Shaping a minibinder against a ricin B lectin domain

A methionine near the end of the target chain sits in a stretch of loop that a binder can pair with, backbone to backbone. The target is a ricin B lectin domain-containing protein from Enterobacteriaceae, and the binder has 72 residues. All structures here are computed, and designs are judged by prediction, with no affinity measured.

Target sequence: MIGFFKYAACPTMVLGISDQQTNAPLALRKIDAELSKILWSVNERTGEITLVSSDAMVMDISGGRIVLQQRDPNKLSQKWDMAMTRGFIRSKQNKDNVIDSLNRGTAEGNPIILHPYNGSEAQQWKFVPVDMMSVNNVKTQVMAEDEPSHA

Starting binder: QVYALQDSRGRLFVIDFANRQVLVKDRDGARQIPRKSRKARRYFEAFERYADVDPEALAREFRRIADSPGDD

The two are predicted to dock like this:
Amino acid sequence: MIGFFKYAACPTMVLGISDQQTNAPLALRKIDAELSKILWSVNERTGEITLVSSDAMVMDISGGRIVLQQRDPNKLSQKWDMAMTRGFIRSKQNKDNVIDSLNRGTAEGNPIILHPYNGSEAQQWKFVPVDMMSVNNVKTQVMAEDEPSHA
Amino acid sequence: QVYALQDSRGRLFVIDFANRQVLVKDRDGARQIPRKSRKARRYFEAFERYADVDPEALAREFRRIADSPGDD
């Protein structure tokens, strides 16, 4: 599922990055920033949160900061739980810790950190999925050549 | 107001209509299309023309635009 993580305390701000390098820190970005810097893919089965613009890069933890890292399926620090407490993004490495905007900041560029759960708006994120359009017409075109099954 | 279209070859097109942005992703990587470019305008014109009427035609137009030499 592809979309944006809107910050509850300031819905014009989203989770994003400034570049796609390893250890690039997450920060608040404006919702009108480049799509390559603010679009995430959530895989609820694996718990991974992947940068859409680079499949190899996922949300990870380094030094109490949320950072981009190369995907490693064996790293529990790259696994997130969004189901246990709706609106919060919990680390599967330590479920007491959640994604947090440092000092409850609302400005663009505010650092995104790992912090103990406290239920504040600084820890609340709304995942807003993009509208996925279906274009599975290759099968329909083949069937139209053989049979008039256009629906 | 953000739409995504994935063609049968797995290429992903993300259209941010409110902010006039286009992201194109294939197996080789992702490209942010410059916002004021001719190519960006072609994507939006195709979207406006086909998105609610003929998603198959939209996918074909997006593929044609993506395969065009780099117009700005």

That methionine is the target's Met133. The binder's first strand runs alongside it, while its other strands meet the target's Leu35 and Val52. Each round mutates the incumbent, meaning the best binder so far.

We begin with A4L and K25L. The binder's Ala4 makes backbone hydrogen bonds with the target's Asp131 and Met133 and touches Met132; its Lys25 bonds to the target's Val52 backbone and forms a salt bridge with Asp55. The variant comes out far behind in the prediction, with no reliable pose. Leucine may crowd the strand pairing, and it cannot replace lysine's charge, but either mutation could be responsible.

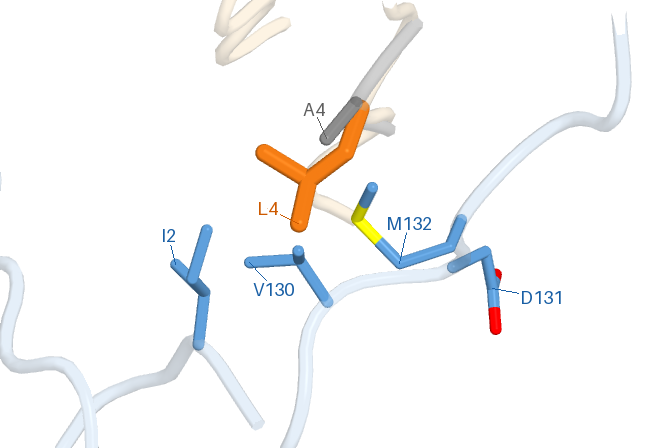
A4L near target Val130, Asp131 and Met132, with the old side chain gray, the new one orange and target residues blue. Here and below, any dashes link polar atoms that lie close in one sampled model; the text goes by what most predictions agree on, which may be fewer bonds.

Next is P55R, in the binder's second helix, where proline only grazes the target's Ser134 and Val135. This comes out ahead and becomes the incumbent. Arg55 packs against the target's Met133, although binder Ala59 loses target Val135. Arginine's long aliphatic stem probably covers the methionine better.

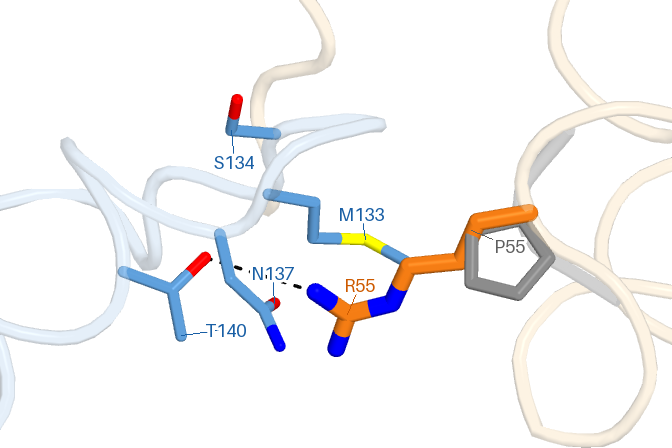
P55R beside target Met133 and Ser134.

Q1K and V2T alter the binder's tip. Gln1 has no lasting contact, while Val2 rests on the target's Phe4 and Val130 and pairs with the Asp131 backbone. The prediction is about level, so neither is kept. Lys1 adds a salt bridge to target Asp131, and Thr2, shaped much like valine, preserves the old contacts. An exposed salt bridge may be worth little here.

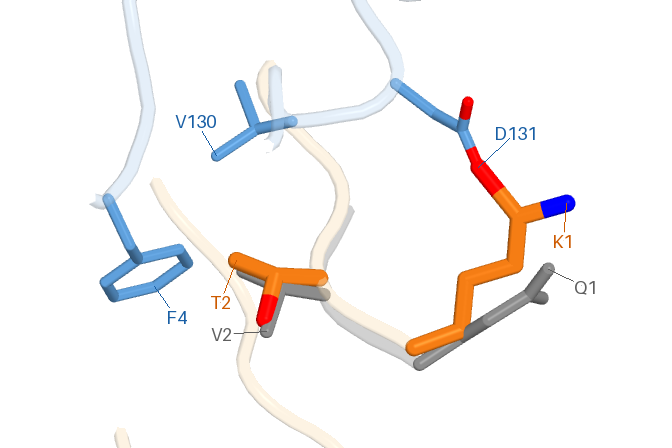
Q1K and V2T with target Phe4, Val130 and Asp131.

Then come Q6Y and Q32L. Binder Gln6 has no regular partner; Gln32 touches the target's Glu34 and bonds to the backbone of Leu35 and Ser36. The pair comes out ahead, and both carry forward. Tyr6 now lies on target Met132, and Leu32 trades the hydrogen bonds for packing on target Glu34 and Leu35. Added nonpolar contact plausibly helps, though the credit cannot be divided.

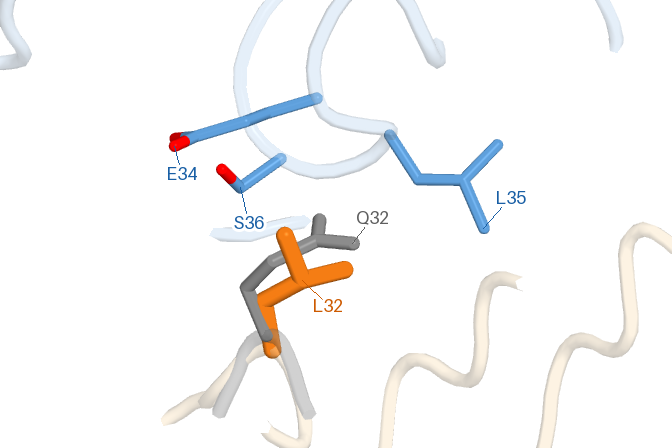
Q32L beside target Glu34, Leu35 and Ser36.

F17V, I33L and F47Y arrive together. The first two are loop positions without steady target contact, while Phe47, in the binder's first helix, touches target Met133. The prediction puts this variant ahead, making it the incumbent. None of the new side chains holds a target contact, but the pose shifts: binder Val14 gains target Leu35, Arg55 bridges to target Asp131, and Ala59 moves from target Val135 to Met133. The benefit seems indirect, perhaps a better seating of the fold.

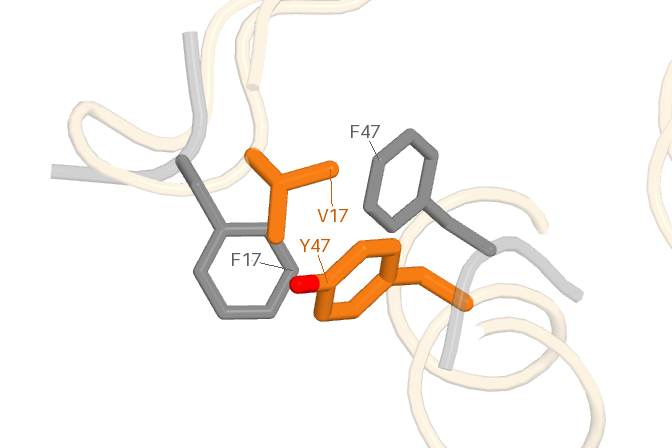
F47Y and F17V, with no target residue near enough to draw.

V2T returns with E56S and R63Q. Binder Val2 sits as before; in the second helix, Glu56 has no steady partner and Arg63 brushes target Val135. The result falls far behind. Thr2 keeps its contacts and Ser56 bonds to the target's Val135 backbone, but the pose moves, and binder Ala59 and Phe62 leave target Met133. Since threonine was tolerated earlier, the helix mutations are the likelier cause.

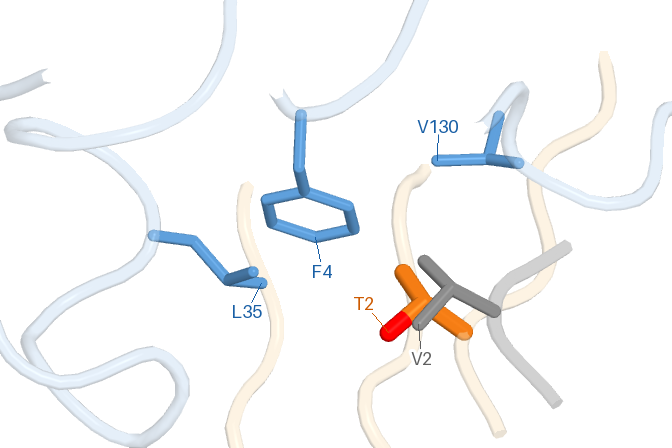
V2T with target Phe4, Leu35 and Val130.

N19D changes a binder loop asparagine that rests against the target's Asp32. It comes out far behind in the prediction. Asp19 puts one negative charge beside another, and repulsion may drive the accompanying shift, in which binder Leu23 loses target Leu35 and Ser36 and Arg55 loses its salt bridge.

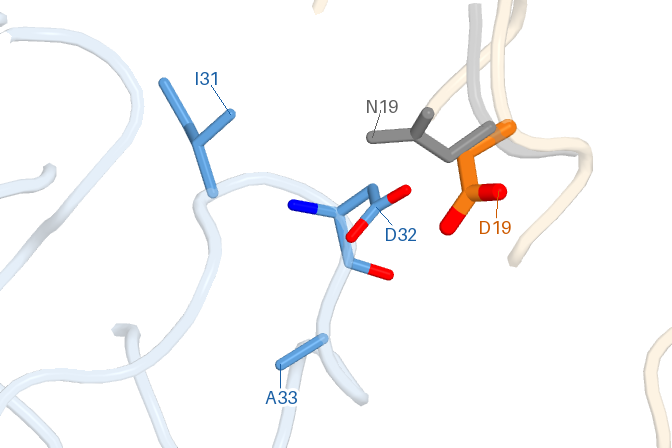
N19D near target Ile31, Asp32 and Ala33.

N19L and R63A revisit the binder residues next to target Asp32 and Val135, respectively. This pair also trails by a wide margin. Leu19 still touches target Asp32, Ala63 has no steady contact, and the second helix loses its salt bridge and part of its hold on target Met133. Leucine is a poor chemical partner for aspartate, but removing Arg63 could matter as much.

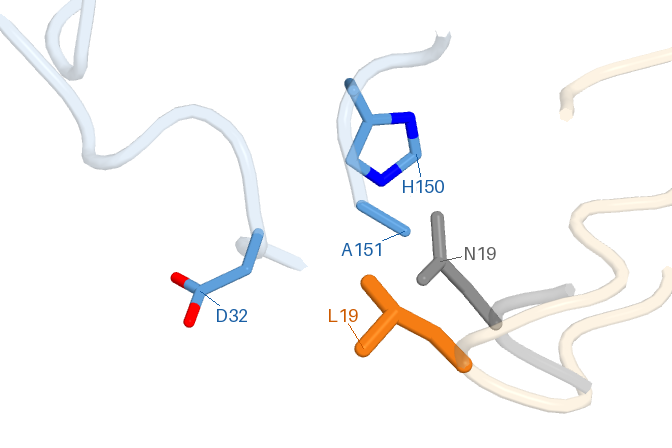
N19L with target Asp32, His150 and Ala151.

D28S replaces a binder loop residue with no stable target contact. The prediction hardly moves, and the incumbent stays. Serine finds no partner either, as one might expect away from the interface.

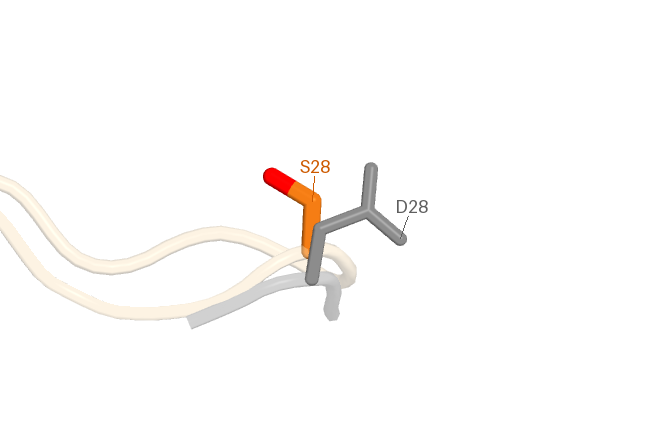
D28S, with no target residue in drawing range.

L5R changes a first-strand leucine that lightly touches the target's Met132 and Met133. It comes out behind. Arg5 packs on target Met133 and forms a salt bridge with Glu147, so the contacts do not explain the loss. Leucine may help support the binder's own fold.

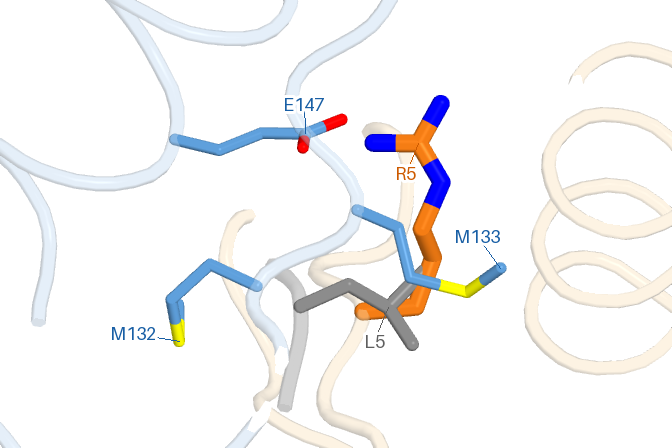
L5R with target Met132, Met133 and Glu147.

L23V and L32V shorten two binder leucines, the first lying on target Leu35 and Ser36, the second on Glu34. The prediction places them far behind. Val23 keeps only target Leu35, Val32 keeps Glu34, and binder Gln21 loses much of its grip on that region. Valine probably lacks the reach at one or both positions.

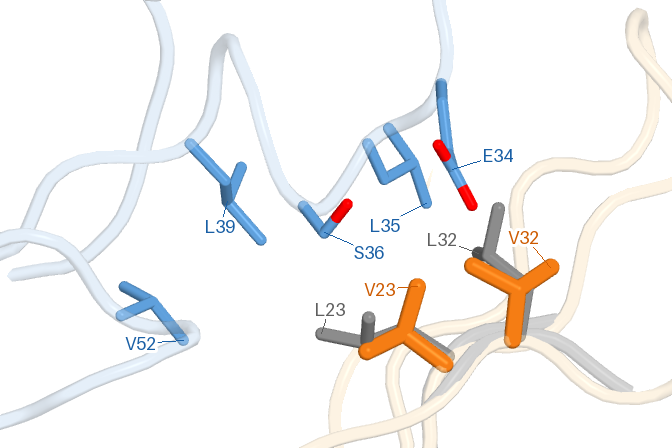
L23V and L32V near target Glu34, Leu35 and Ser36.

Another round combines Y3A, L23Q and K25R. Binder Tyr3 covers target Asp131 and Met133, Leu23 covers Leu35 and Ser36, and Lys25 engages Val52 and Asp55. The variant lands far behind, without a dependable pose. Losing an aromatic ring and making a greasy contact polar could both hurt, so this says little about arginine alone.

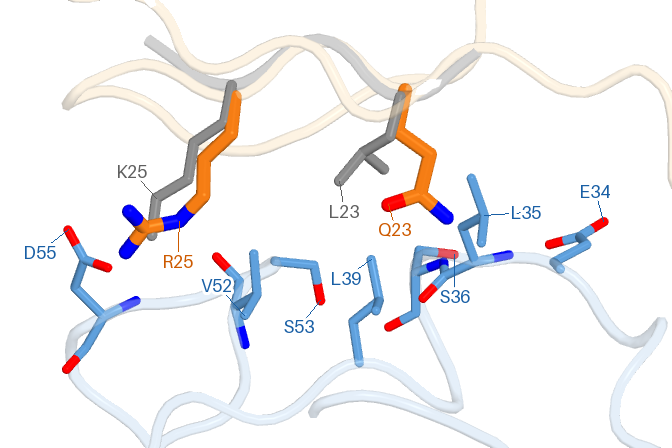
L23Q and K25R near target Leu35, Ser36, Val52 and Asp55.

L5I and L12K replace binder leucines that graze target Met132 and Met133, and Ile2 and Val52, respectively. They come out far behind. Ile5 touches target Met133 and Lys12 finds no partner, while the pose shifts and binder Leu58, Ala59 and Phe62 all leave that methionine. Disturbed packing within the binder is a possible cause.

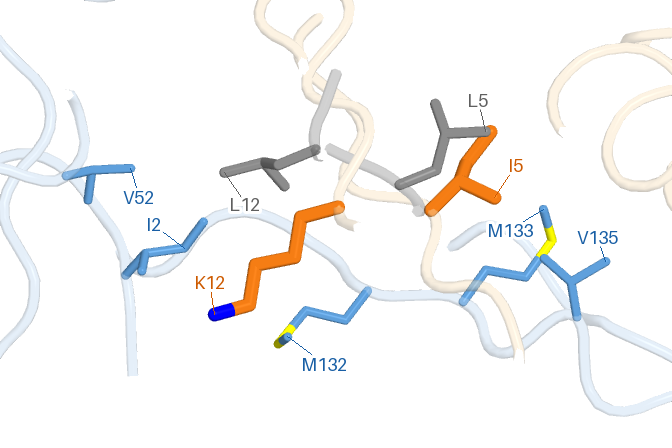
L5I and L12K with target Ile2, Val52, Met132 and Met133.

Y6G removes the binder ring lying on target Met132. The prediction drops far behind the incumbent. Glycine loses that contact, and binder Ala59 and Phe62 slip off target Met133. The ring probably matters, though glycine's flexibility may also loosen the strand.

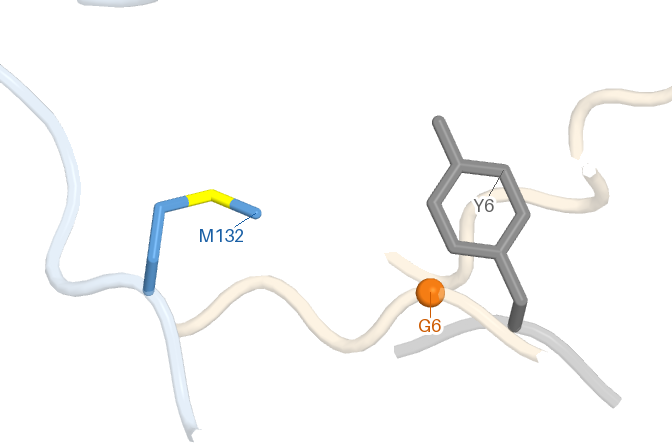
Y6G beside target Met132.

V2Y is paired with Q21H. Binder Val2 nestles against target Phe4 and Val130, while Gln21 bonds to the backbone of target Asp32, Ala33 and Leu35. This finishes far behind, and no convincing pose emerges. Tyrosine may be too large, or histidine unable to reproduce glutamine's bonds.

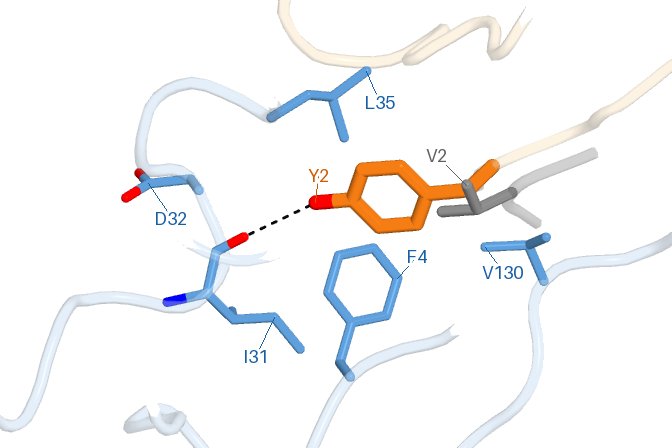
V2Y near target Phe4, Leu35 and Val130.

R63N alone changes the binder arginine that skims target Val135. It comes out far behind in the prediction. Asn63 has no steady contact, the pose shifts, binder Arg55 loses its salt bridge, and Ala59 and Phe62 again leave target Met133. Every variant replacing Arg63 shows that last loss, suggesting the arginine helps position the helix.

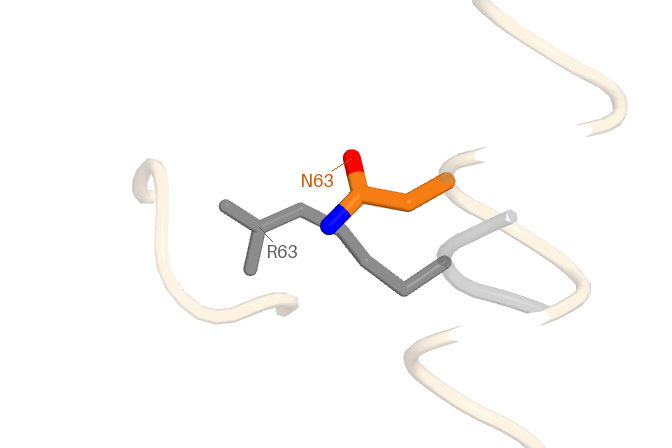
R63N, with no target residue close enough to show.

A30S changes a binder strand alanine resting on target Ser53. The outcome is roughly a tie, so alanine stays. Ser30 adds a hydrogen bond to that serine's backbone, while binder Lys25 loses its bond to target Val52; the two may cancel.

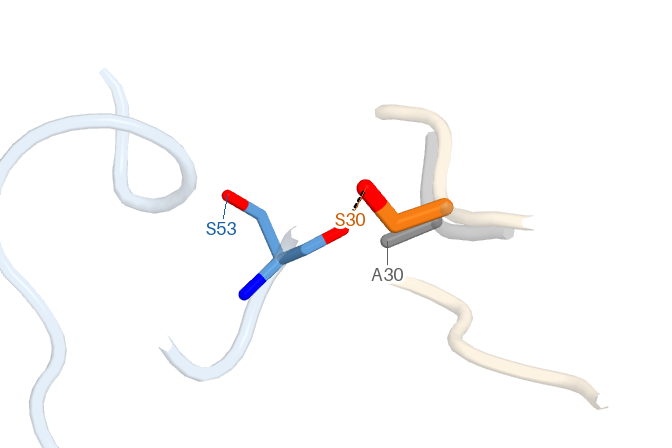
A30S beside target Ser53.

L5K and Q21G replace the binder leucine skirting target Met132 and Met133 and the glutamine bonded around target Ala33. The variant comes out far behind, with no trustworthy pose. Glycine cannot make those side-chain bonds, and lysine may share arginine's difficulty at position 5.

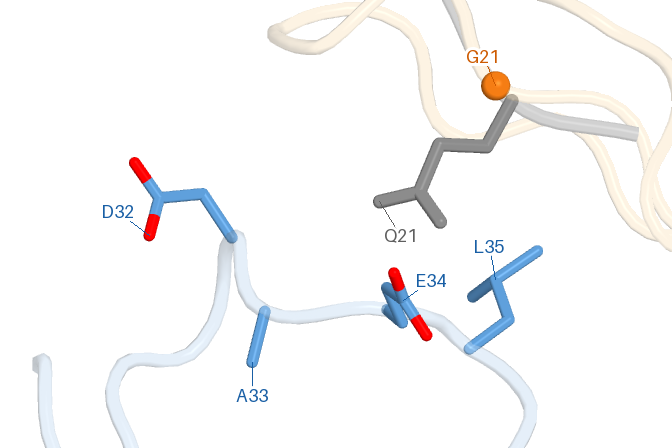
Q21G near target Asp32, Ala33, Glu34 and Leu35.

The best design overall carries Q6Y, F17V, Q32L, I33L, F47Y and P55R. It comes out far ahead of the start, with a confidently predicted interface.

Final binder: QVYALYDSRGRLFVIDVANRQVLVKDRDGARLLPRKSRKARRYFEAYERYADVDREALAREFRRIADSPGDD

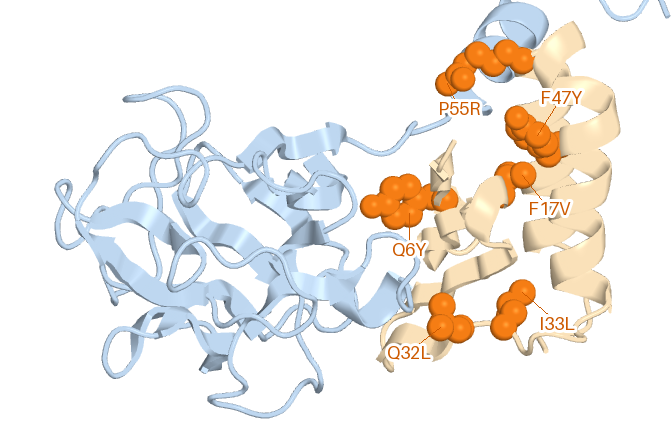
The final complex, target pale blue and binder pale orange, with side chains that differ from the start as orange spheres.

The predictions favor a binder strand paired with the target's Asp131 to Met133, with compact side chains at binder positions 2 and 4 and aromatic rings at 3 and 6. They also favor covering target Met133 with the binder's Arg55, Leu58, Ala59 and Phe62, with Arg55 bridging to target Asp131.

Around target Leu35, the preferred binder offers nonpolar Val14, Leu23 and Leu32, plus Gln21 for backbone hydrogen bonds. Neutral Asn19 faces target Asp32, and Lys25 meets target Asp55. Several of these preferences rest on combined mutations and remain tentative.

The predictions argue against an acid at binder position 19, a positive charge at 5, glycine at 6, and replacing Arg63 despite its slight contact. An extra salt bridge or hydrogen bond is not enough by itself to put a design ahead.